# Reading a minibinder interface on a DUF4279 protein

Let us begin with the surface that the binder covered. On our target, a DUF4279 domain-containing protein, it combined strands bearing tyrosines, isoleucines and glutamates with two loops, one containing a pair of arginines and a histidine, the other a methionine.

The target sequence was: MDSEAIYAALFERLKSKIDGVVTISRRLRHFNNVPAEQRPALFITQGNQQEMAVHGLNAKVELAAEVYLYISESDSAVPPSTQLNLYIDKLRQAIKPEFPEMCEYQTLGGLVEHCWIDGTIEVYEAVENMLDDQGIAIIPIRILTTQ

The starting minibinder, 64 residues long, was: GEAERRKNMSALRILIKFLAILIKQYAESGGESGEDDEEILDDIRTSAAVLANHVNTKIIPADQ

The two are predicted to dock like this:
Amino acid sequence: MDSEAIYAALFERLKSKIDGVVTISRRLRHFNNVPAEQRPALFITQGNQQEMAVHGLNAKVELAAEVYLYISESDSAVPPSTQLNLYIDKLRQAIKPEFPEMCEYQTLGGLVEHCWIDGTIEVYEAVENMLDDQGIAIIPIRILTTQ
Amino acid sequence: GEAERRKNMSALRILIKFLAILIKQYAESGGESGEDDEEILDDIRTSAAVLANHVNTKIIPADQ
């Protein structure tokens, strides 16, 4: 198992499958330091990696990642959530299984056993004194494989 | 009331998360590029300032 290869594969898949993103990086920037002309912006960060011993077998490894999505909406008649929902749905499409009739899991081209959105998608918009015309989504991703 | 407290605590958690991740990012950079370090340190400064302002204006005064 090569954890950097796994995170690189996730990054390249999201980069290639999610159209319309201006900034995409594995180096997180603070949302106040990403100007509107650099949005929509998408950042993929590593989370915890957990090894799970299996008696008589190779260990299972669970790798965490988070996707940070920043948008800006200058039209006061349009809620920031409209763009957020558009790009969240693009992310859902990007992580769907490539060959669902053969395997119901996203395997990042066979590199992992399963890769999926796991948990709460956090959405933040229009928070006074902090997120003005911004929208932020944080999407938790889990990856399961064998060492 | 309760809804406002929940929003303030949710914002606090995200602000703490951002600071922690940015600090980890700096610690892992190893100084391979001085220009990247300056951006990361600027993000840390920005995150710390936003967090401090949130605590001072939305959390601490609410405790009365």
């Amino acid at each position: 198992m090569d954890s950097e290869a796994i995170y690189a594969a996730l990054f390249e898949r999201l980069k290639s499958k999610i159209d319309g993103v201006v900034t995409i990086s594995r180096r997180l920037r603070h949302f106040n330091n990403v100007p509107a002309e650099q949005r929509p912006a998408l950042f993929i960060t590593q989370g915890n990696q957990q090894e799970m011993a299996v008696h008589g077998l190779n260990a299972k490894v669970e790798l965490a990642a988070e996707v940070y999505l920043y948008i800006s909406e200058s039209d006061s008649a349009v809620p920031p959530s409209t763009q957020l929902n558009l790009y969240i749905d693009k992310l859902r499409q990007a992580i769907k299984p490539e060959f669902p009739e053969m395997c119901e899991y996203q395997t990042l081209g066979g590199l992992v056993e399963h890769c999926w959105i796991d948990g709460t998608i956090e959405v933040y918009e229009a928070v006074e004194n902090m997120l003005d015309d911004q929208g932020i989504a944080i999407i938790p991703i889990r990856i399961l494989t064998t060492q | 009331g309760e809804a406002e407290r929940r929003k303030n605590m949710s914002a606090l958690r995200i602000l703490i998360k951002f600071l922690a991740i940015l600090i980890k990012q700096y610690a892992e950079s190893g100084g391979e590029s001085g220009e990247d370090d300056e951006e990361i340190l600027d993000d840390i400064r920005t995150s710390a300032a936003v967090l401090a302002n949130h605590v001072n204006t939305k959390i601490i005064p609410a405790d009365q």

Helix 1 of the binder lay across the strands and reached both loops, while helix 2 mainly followed the target's loop from Arg29 to Asn33. All the structures and binding effects here came from computation, not experiment. A script chose the edits, and each mutant was built on and compared with the best design so far, which I will call the template.

## 1. p.Gln25Tyr

We start in helix 1, where the binder's Gln25 rested against target Arg27 and hydrogen-bonded to the backbone of target Leu28. What happened to predicted binding with p.Gln25Tyr was that it went down, so the template stood.

The mutant could not be placed reliably on the target. Plausibly, a bulky ring could not reproduce the bond from glutamine's slender amide.

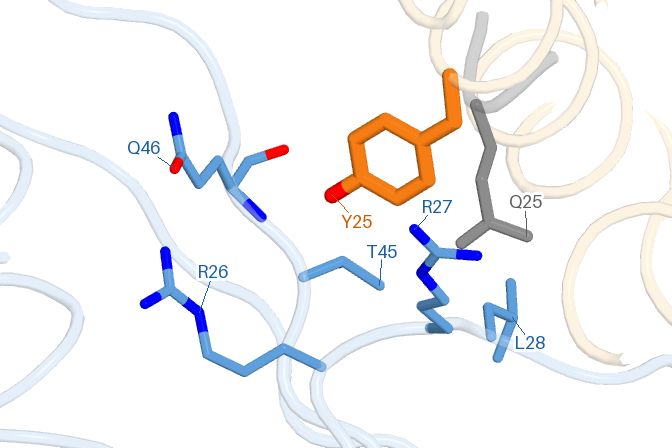
The p.Gln25Tyr mutant is laid onto the template's pose, with the old side chain gray, the new one orange, and target Arg26, Arg27, Leu28, Thr45 and Gln46 blue. The close-ups each come from a single predicted structure, whose polar contacts are dashed; the text follows the consensus of the predictions, so the two can differ.

## 2. p.Thr46Ile

In helix 2, the binder's Thr46 touched target His30 and Asn33, hydrogen-bonding to the latter. It seemed from the prediction that p.Thr46Ile, placed in the template, was unfavorable to binding, and it was dropped.

No trustworthy arrangement emerged, but isoleucine lacks a hydroxyl, so it may have left that asparagine short of a polar partner.

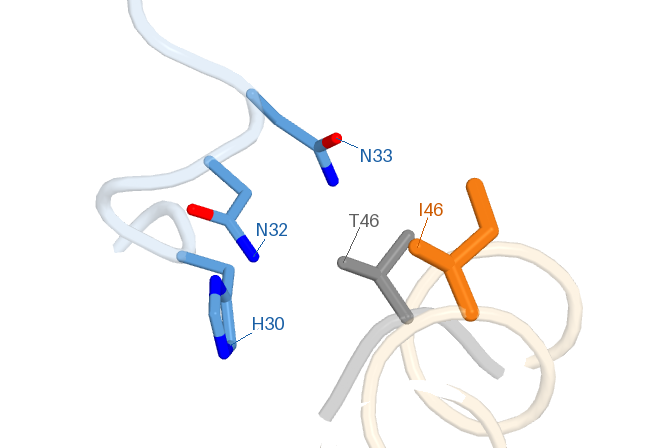
The p.Thr46Ile edit is shown with target His30, Asn32 and Asn33.

## 3. p.Asp43Trp

The binder's Asp43, a turn away, lay against target Arg29 and His30, with a salt bridge to that arginine and a hydrogen bond to target Asn33. With p.Asp43Trp, the computed affinity fell, and aspartate stayed.

The modelled complex was too uncertain to read. Presumably a large, uncharged indole was a poor substitute for an acid beside an arginine.

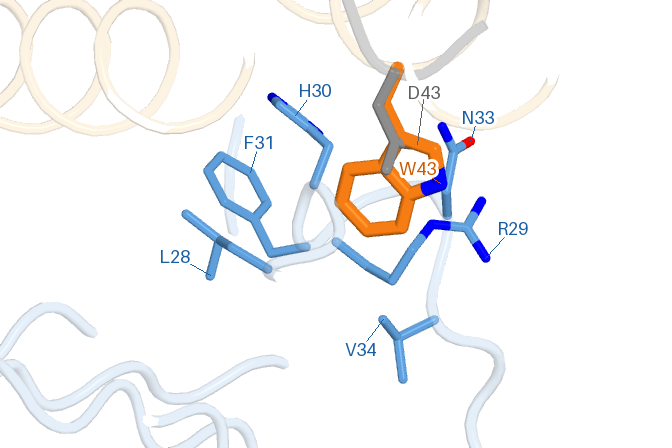
The p.Asp43Trp mutant is overlaid on the template's pose, beside target Leu28, Arg29, His30, Phe31, Asn33 and Val34.

## 4. p.Phe18Ile

Back in helix 1, the binder's Phe18 sat among target Leu28, Phe31, Tyr68 and Tyr70. According to the calculation, p.Phe18Ile appeared to boost binding greatly, and this mutant became the template.

Ile18 touched only Leu28 and Phe31 of that group. Look elsewhere, though: binder Gln25 now leaned on target Leu28, and binder Ser47 and Val50 reached target His30. The smaller side chain may have let both helices settle more snugly.

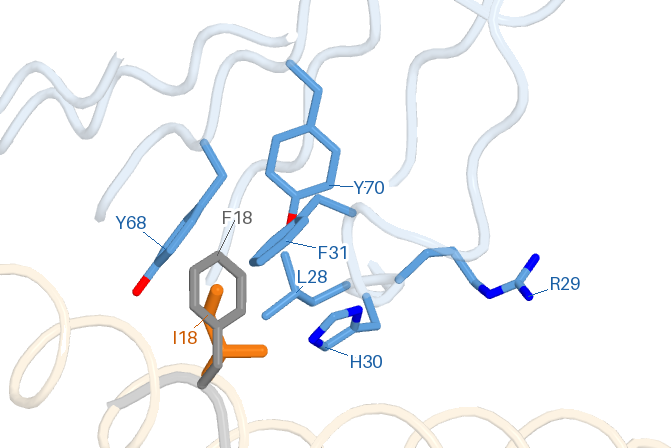
The p.Phe18Ile edit appears among target Leu28, Arg29, His30, Phe31, Tyr68 and Tyr70.

## 5. p.Asp36Pro

The binder's Asp36, early in helix 2, only grazed target Arg27. Under p.Asp36Pro, predicted binding stayed put, and so did the template.

Proline made no lasting contact, although binder Ile14 picked up target Ile136. Helices often accept proline near their beginning, which may explain the tolerance.

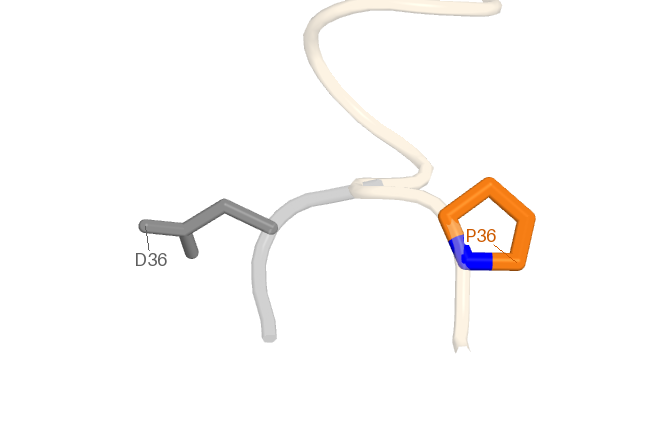
For p.Asp36Pro, the old binder is laid onto the new pose, with no target residue near enough to draw.

## 6. p.Leu15Asp

In helix 1, the binder's Leu15 nestled against target Phe31 and Met130. Placed in the template, p.Leu15Asp seemed strongly unfavorable to modelled binding and was discarded.

Asp15 hydrogen-bonded to target His30, and binder Lys7, Ser10 and Ala11 found new contacts, but binder Gln25 lost its hold on target Arg27 and Leu28. Burying a charge against nonpolar groups is costly, and the helix probably shifted in response.

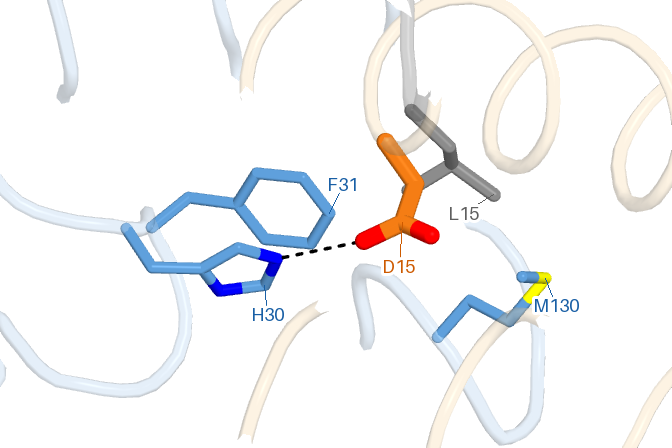
The p.Leu15Asp edit is shown with target His30, Phe31 and Met130.

## 7. p.Ile14Met

Next door, the binder's Ile14 lay on the strands, against target Tyr124 and Ile138. With p.Ile14Met, the predicted affinity rose sharply, giving us a new template.

Met14 kept Tyr124 and traded Ile138 for target Phe31 and Ile136. Binder Ser10 gained a hydrogen bond to target Tyr124, while binder Ile18 and Ile21 reached target Tyr68 and Thr45, respectively. I suspect that the longer, flexible chain could bridge strands and loop where branched isoleucine could not.

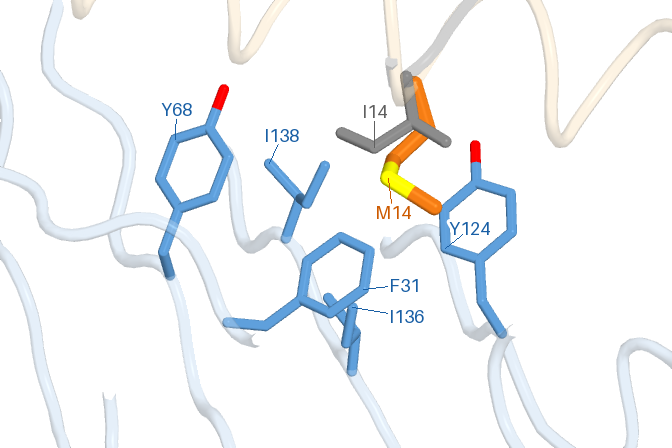
The p.Ile14Met edit appears among target Phe31, Tyr68, Tyr124, Ile136 and Ile138.

## 8. p.Lys7Ile

Early in helix 1, the binder's Lys7 hydrogen-bonded to the backbone of target Ala126. By the calculation, p.Lys7Ile appeared to compromise binding, so lysine remained.

Ile7 found no stable partner, and the bond from binder Ser10 to target Tyr124 vanished too. A short, wholly nonpolar side chain probably had little to offer this loop's backbone.

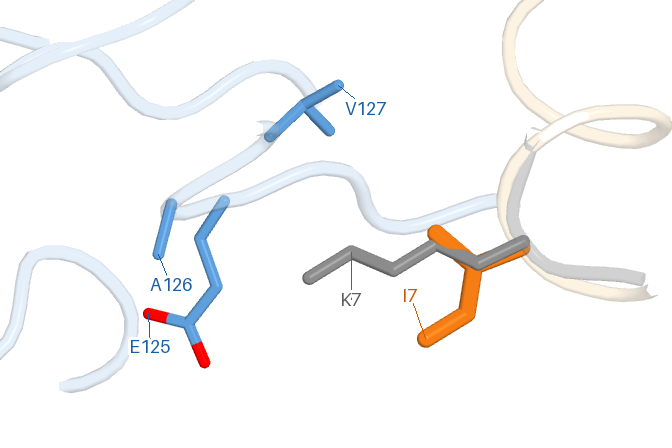
The p.Lys7Ile edit is shown beside target Glu125, Ala126 and Val127.

## 9. p.Ala11Thr

One turn along, the binder's Ala11 just brushed target Tyr124, Val127 and Met130. What happened to computed binding with p.Ala11Thr was very little, and the template was unchanged.

Thr11 did settle against target Met130. Perhaps the extra packing was offset by bringing a hydroxyl into largely nonpolar surroundings.

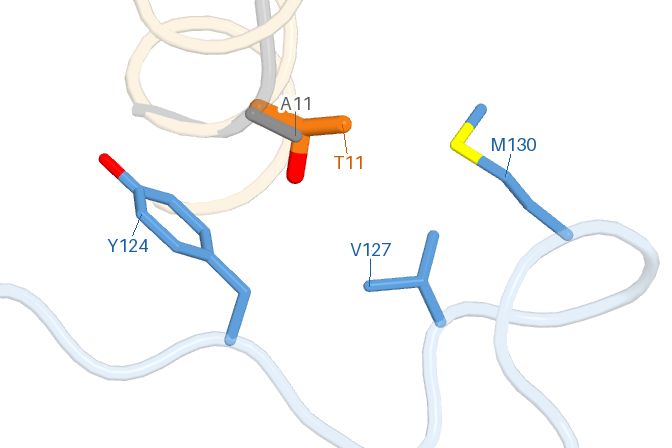
The p.Ala11Thr edit appears with target Tyr124, Val127 and Met130.

## 10. p.Lys17Arg

From helix 1, the binder's Lys17 formed salt bridges with Glu66 and Glu122 on the target's strands. In the template, p.Lys17Arg seemed inconsequential for predicted binding and was not adopted.

Arginine preserved both bridges and touched target Ile138, while binder Ile40 met target Arg27. Either positive side chain apparently suited this acidic pair.

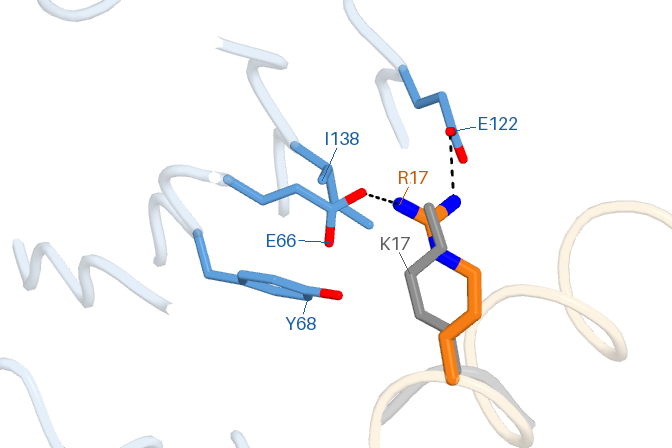
The p.Lys17Arg edit is shown with target Glu66, Tyr68, Glu122 and Ile138.

## 11. p.Ile21Ser and p.Glu39Trp

Here both helices changed. The binder's Ile21 had touched target Leu28, Thr45 and Tyr68, and its Glu39 had lain against target Arg29 in a salt bridge. With p.Ile21Ser and p.Glu39Trp, the modelled affinity fell, and neither was kept.

Ser21 hydrogen-bonded to target Tyr68, and Trp39 rested on target Arg27 and Arg29. Among other shifts, binder Ile18 left target Leu28, and binder Thr46 lost its bond to target Asn33. The cost could have come from lost nonpolar packing, the lost charge pair, or both.

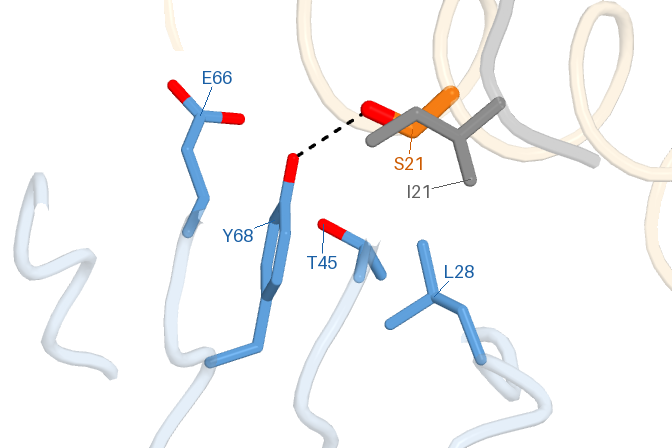
The p.Ile21Ser edit appears with target Leu28, Thr45, Glu66 and Tyr68.

## 12. p.Asp42Phe

The binder's Asp42, in helix 2, made only glancing contact with target Asn33. As computed, p.Asp42Phe appeared to be neutral, and the template stood.

The ring leaned on Asn33, and binder Asp43 gained a hydrogen bond to the backbone of target His30. However, binder Leu22 left that histidine and binder Ser10 lost its bond to target Tyr124, so gains and losses may have cancelled.

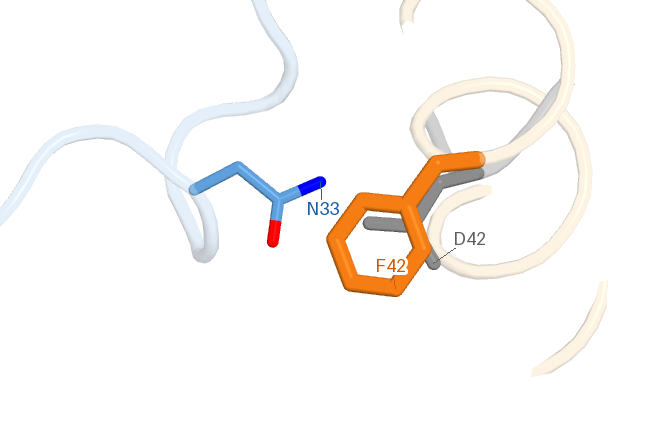
The p.Asp42Phe edit is shown beside target Asn33.

## 13. p.Ser47Asn

Further along helix 2, the binder's Ser47 rested on target His30. With p.Ser47Asn, predicted binding held level, so serine stayed.

Asn47 kept that contact and added a hydrogen bond to the histidine. Meanwhile, binder Leu22 parted from target Leu28 and His30, and binder Glu4 approached the like-charged target Glu128. Such shifts may have used up whatever the new bond offered.

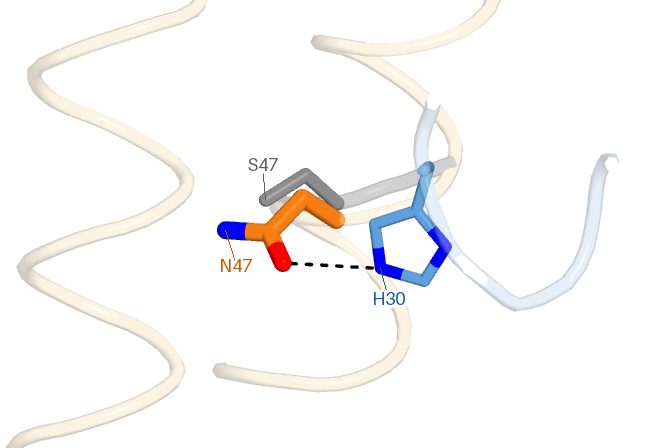
The p.Ser47Asn edit appears next to target His30.

## 14. p.Lys7His and p.Ile21Val

Recall that binder Lys7 bonded to the backbone of target Ala126, and binder Ile21 touched target Leu28, Thr45 and Tyr68. Together, p.Lys7His and p.Ile21Val seemed to make little difference to modelled binding, and neither went forward.

His7 skimmed target Glu125, Ala126 and Val127. Val21 kept target Leu28 and Thr45, while binder Lys17 took up contact with target Tyr68. Polar histidine may have suited the loop better than isoleucine had, and valine may have preserved packing that serine could not, although neither edit was tested alone.

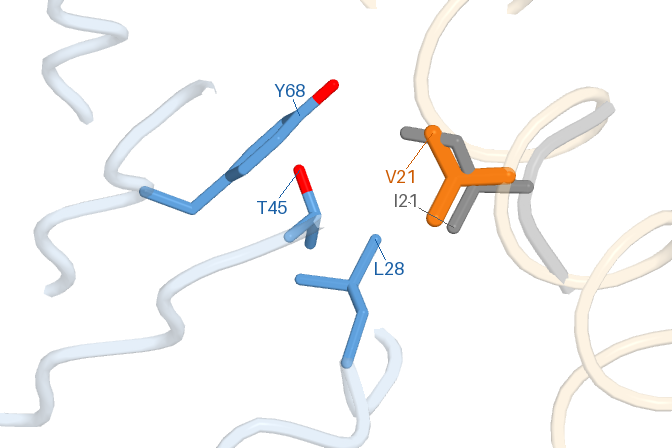
The p.Ile21Val edit is shown with target Leu28, Thr45 and Tyr68.

## 15. p.Ala11Val and p.Asp37Arg

The binder's Ala11 scarcely reached target Tyr124, Val127 and Met130, and its Asp37, in helix 2, had no regular target partner. With p.Ala11Val and p.Asp37Arg, the predicted affinity rose, and both entered the template.

Val11 fitted against target Val127 and Met130, offering threonine's shape without the hydroxyl. Arg37 made no persistent contact, yet binder Glu32 gained a salt bridge to target Arg27, which binder Ile40 now touched too. Binder Lys58 lost its bridge to target Glu128. Valine's packing is a tempting explanation, but arginine might have acted indirectly, so we cannot assign the credit.

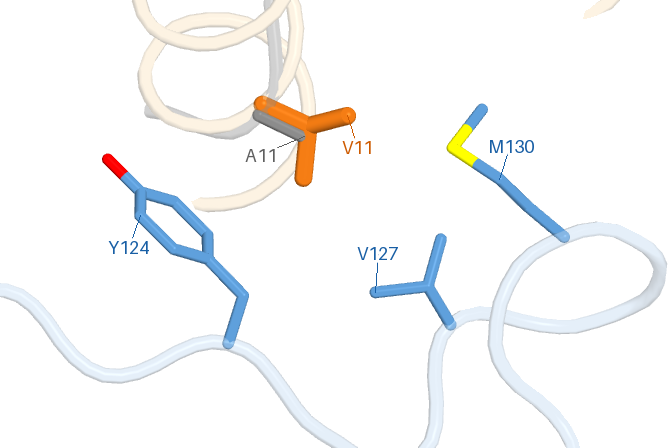
The p.Ala11Val edit appears with target Tyr124, Val127 and Met130.

## 16. p.Asp42Ser

The binder's Asp42 still sat at the fringe of target Asn33. In the prediction, p.Asp42Ser appeared to be neutral and was not retained.

Serine touched Asn33 just as lightly, and binder Leu22 slipped off target Leu28. With acidic, aromatic and small polar residues all tolerated, this position probably contributed little.

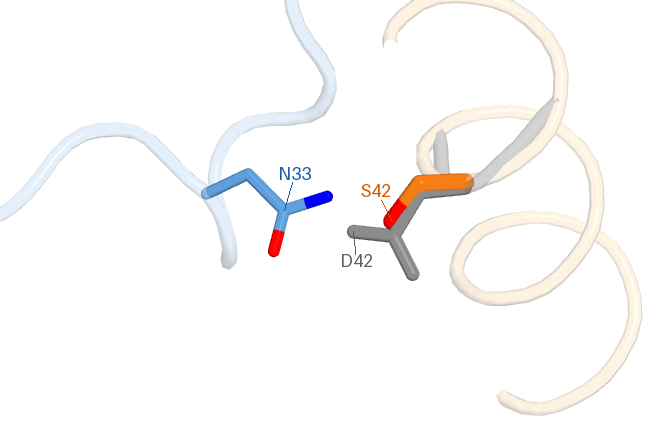
The p.Asp42Ser edit is shown beside target Asn33.

## 17. p.Ser10Val

In helix 1, the binder's Ser10 hydrogen-bonded to target Tyr124 through both backbone and side chain. What happened to computed binding with p.Ser10Val was that it stayed put, leaving the template as it was.

Val10 lay against the tyrosine instead, while binder Lys7 lost a bond to the backbone of target Glu125 and binder Met14 left target Ile136. Packing could apparently stand in for serine's bonds.

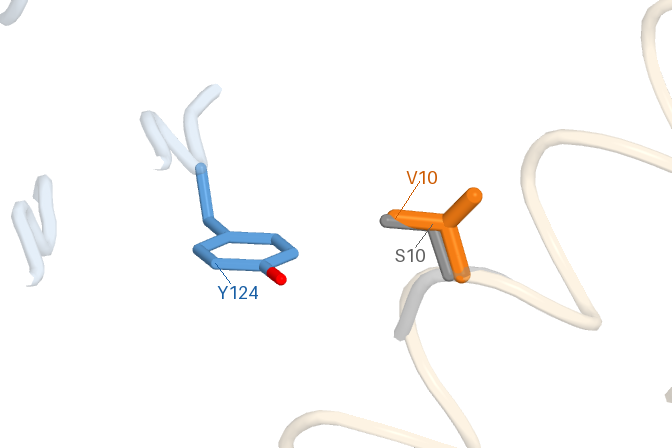
The p.Ser10Val edit appears next to target Tyr124.

## 18. p.Val11Met

The binder's Val11 sat against target Val127 and Met130. Placed in the template, p.Val11Met seemed inconsequential for predicted binding, and valine remained.

Methionine kept both partners and added target Tyr124. But binder Lys7 lost its bonds to the backbone of target Glu125 and Ala126, and binder Met14 lost target Ile136, so the extra reach may have come at its neighbors' expense.

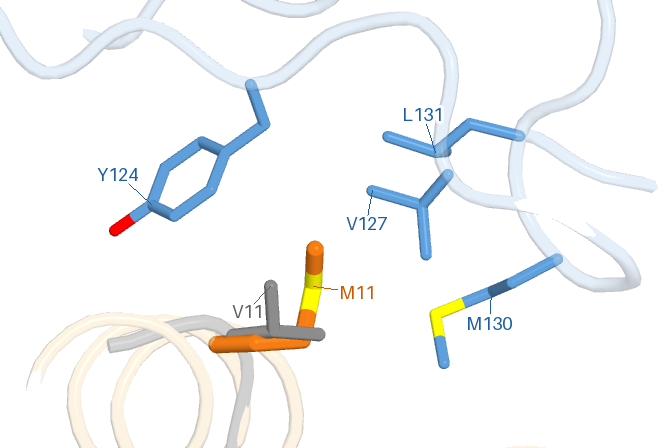
The p.Val11Met edit is shown with target Tyr124, Val127, Met130 and Leu131.

## What this target asked of a binder

The best design of the series was mutant 15, carrying p.Ala11Val, p.Ile14Met, p.Phe18Ile and p.Asp37Arg. It was predicted to bind far better than the start, with a confidently modelled interface.

Its sequence was: GEAERRKNMSVLRMLIKILAILIKQYAESGGESGEDREEILDDIRTSAAVLANHVNTKIIPADQ

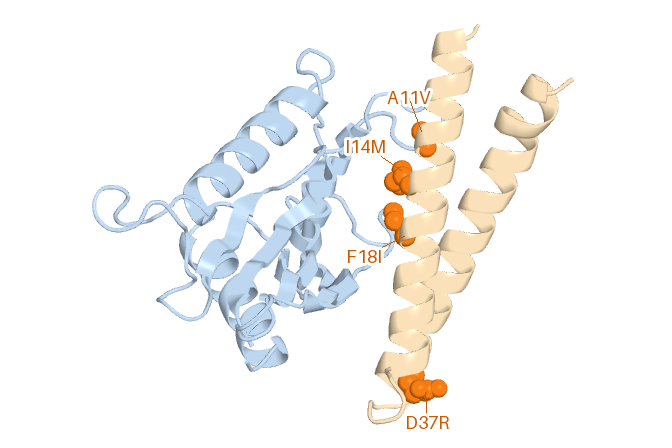
The whole final complex shows the target in pale blue and the binder in pale orange, with side chains that differ from the start as orange spheres.

So what should you take home? The predictions favored a well-fitted nonpolar face on binder helix 1. The clearest gains came from flexible methionine at position 14, spanning target Phe31, Tyr124 and Ile136, and from isoleucine in place of phenylalanine at 18. Leucine suited 15, and evidence from paired edits pointed to aliphatic side chains at 11 and 21.

Around that face, the predictions favored polar partners for the target's loops: binder Lys7 and Gln25 for the backbone, binder Asp43 for target Arg29, and binder Thr46 for target Asn33. Either lysine or arginine served at binder position 17, opposite target Glu66 and Glu122, while binder positions 10, 36, 42 and 47 tolerated the replacements tried.

Above all, the predictions argued against an acid at binder position 15, and also against swapping those polar partners for large aromatic or purely nonpolar side chains. Extra contacts often left predicted binding unchanged, so ask of each edit what it did to the fit of its neighbors.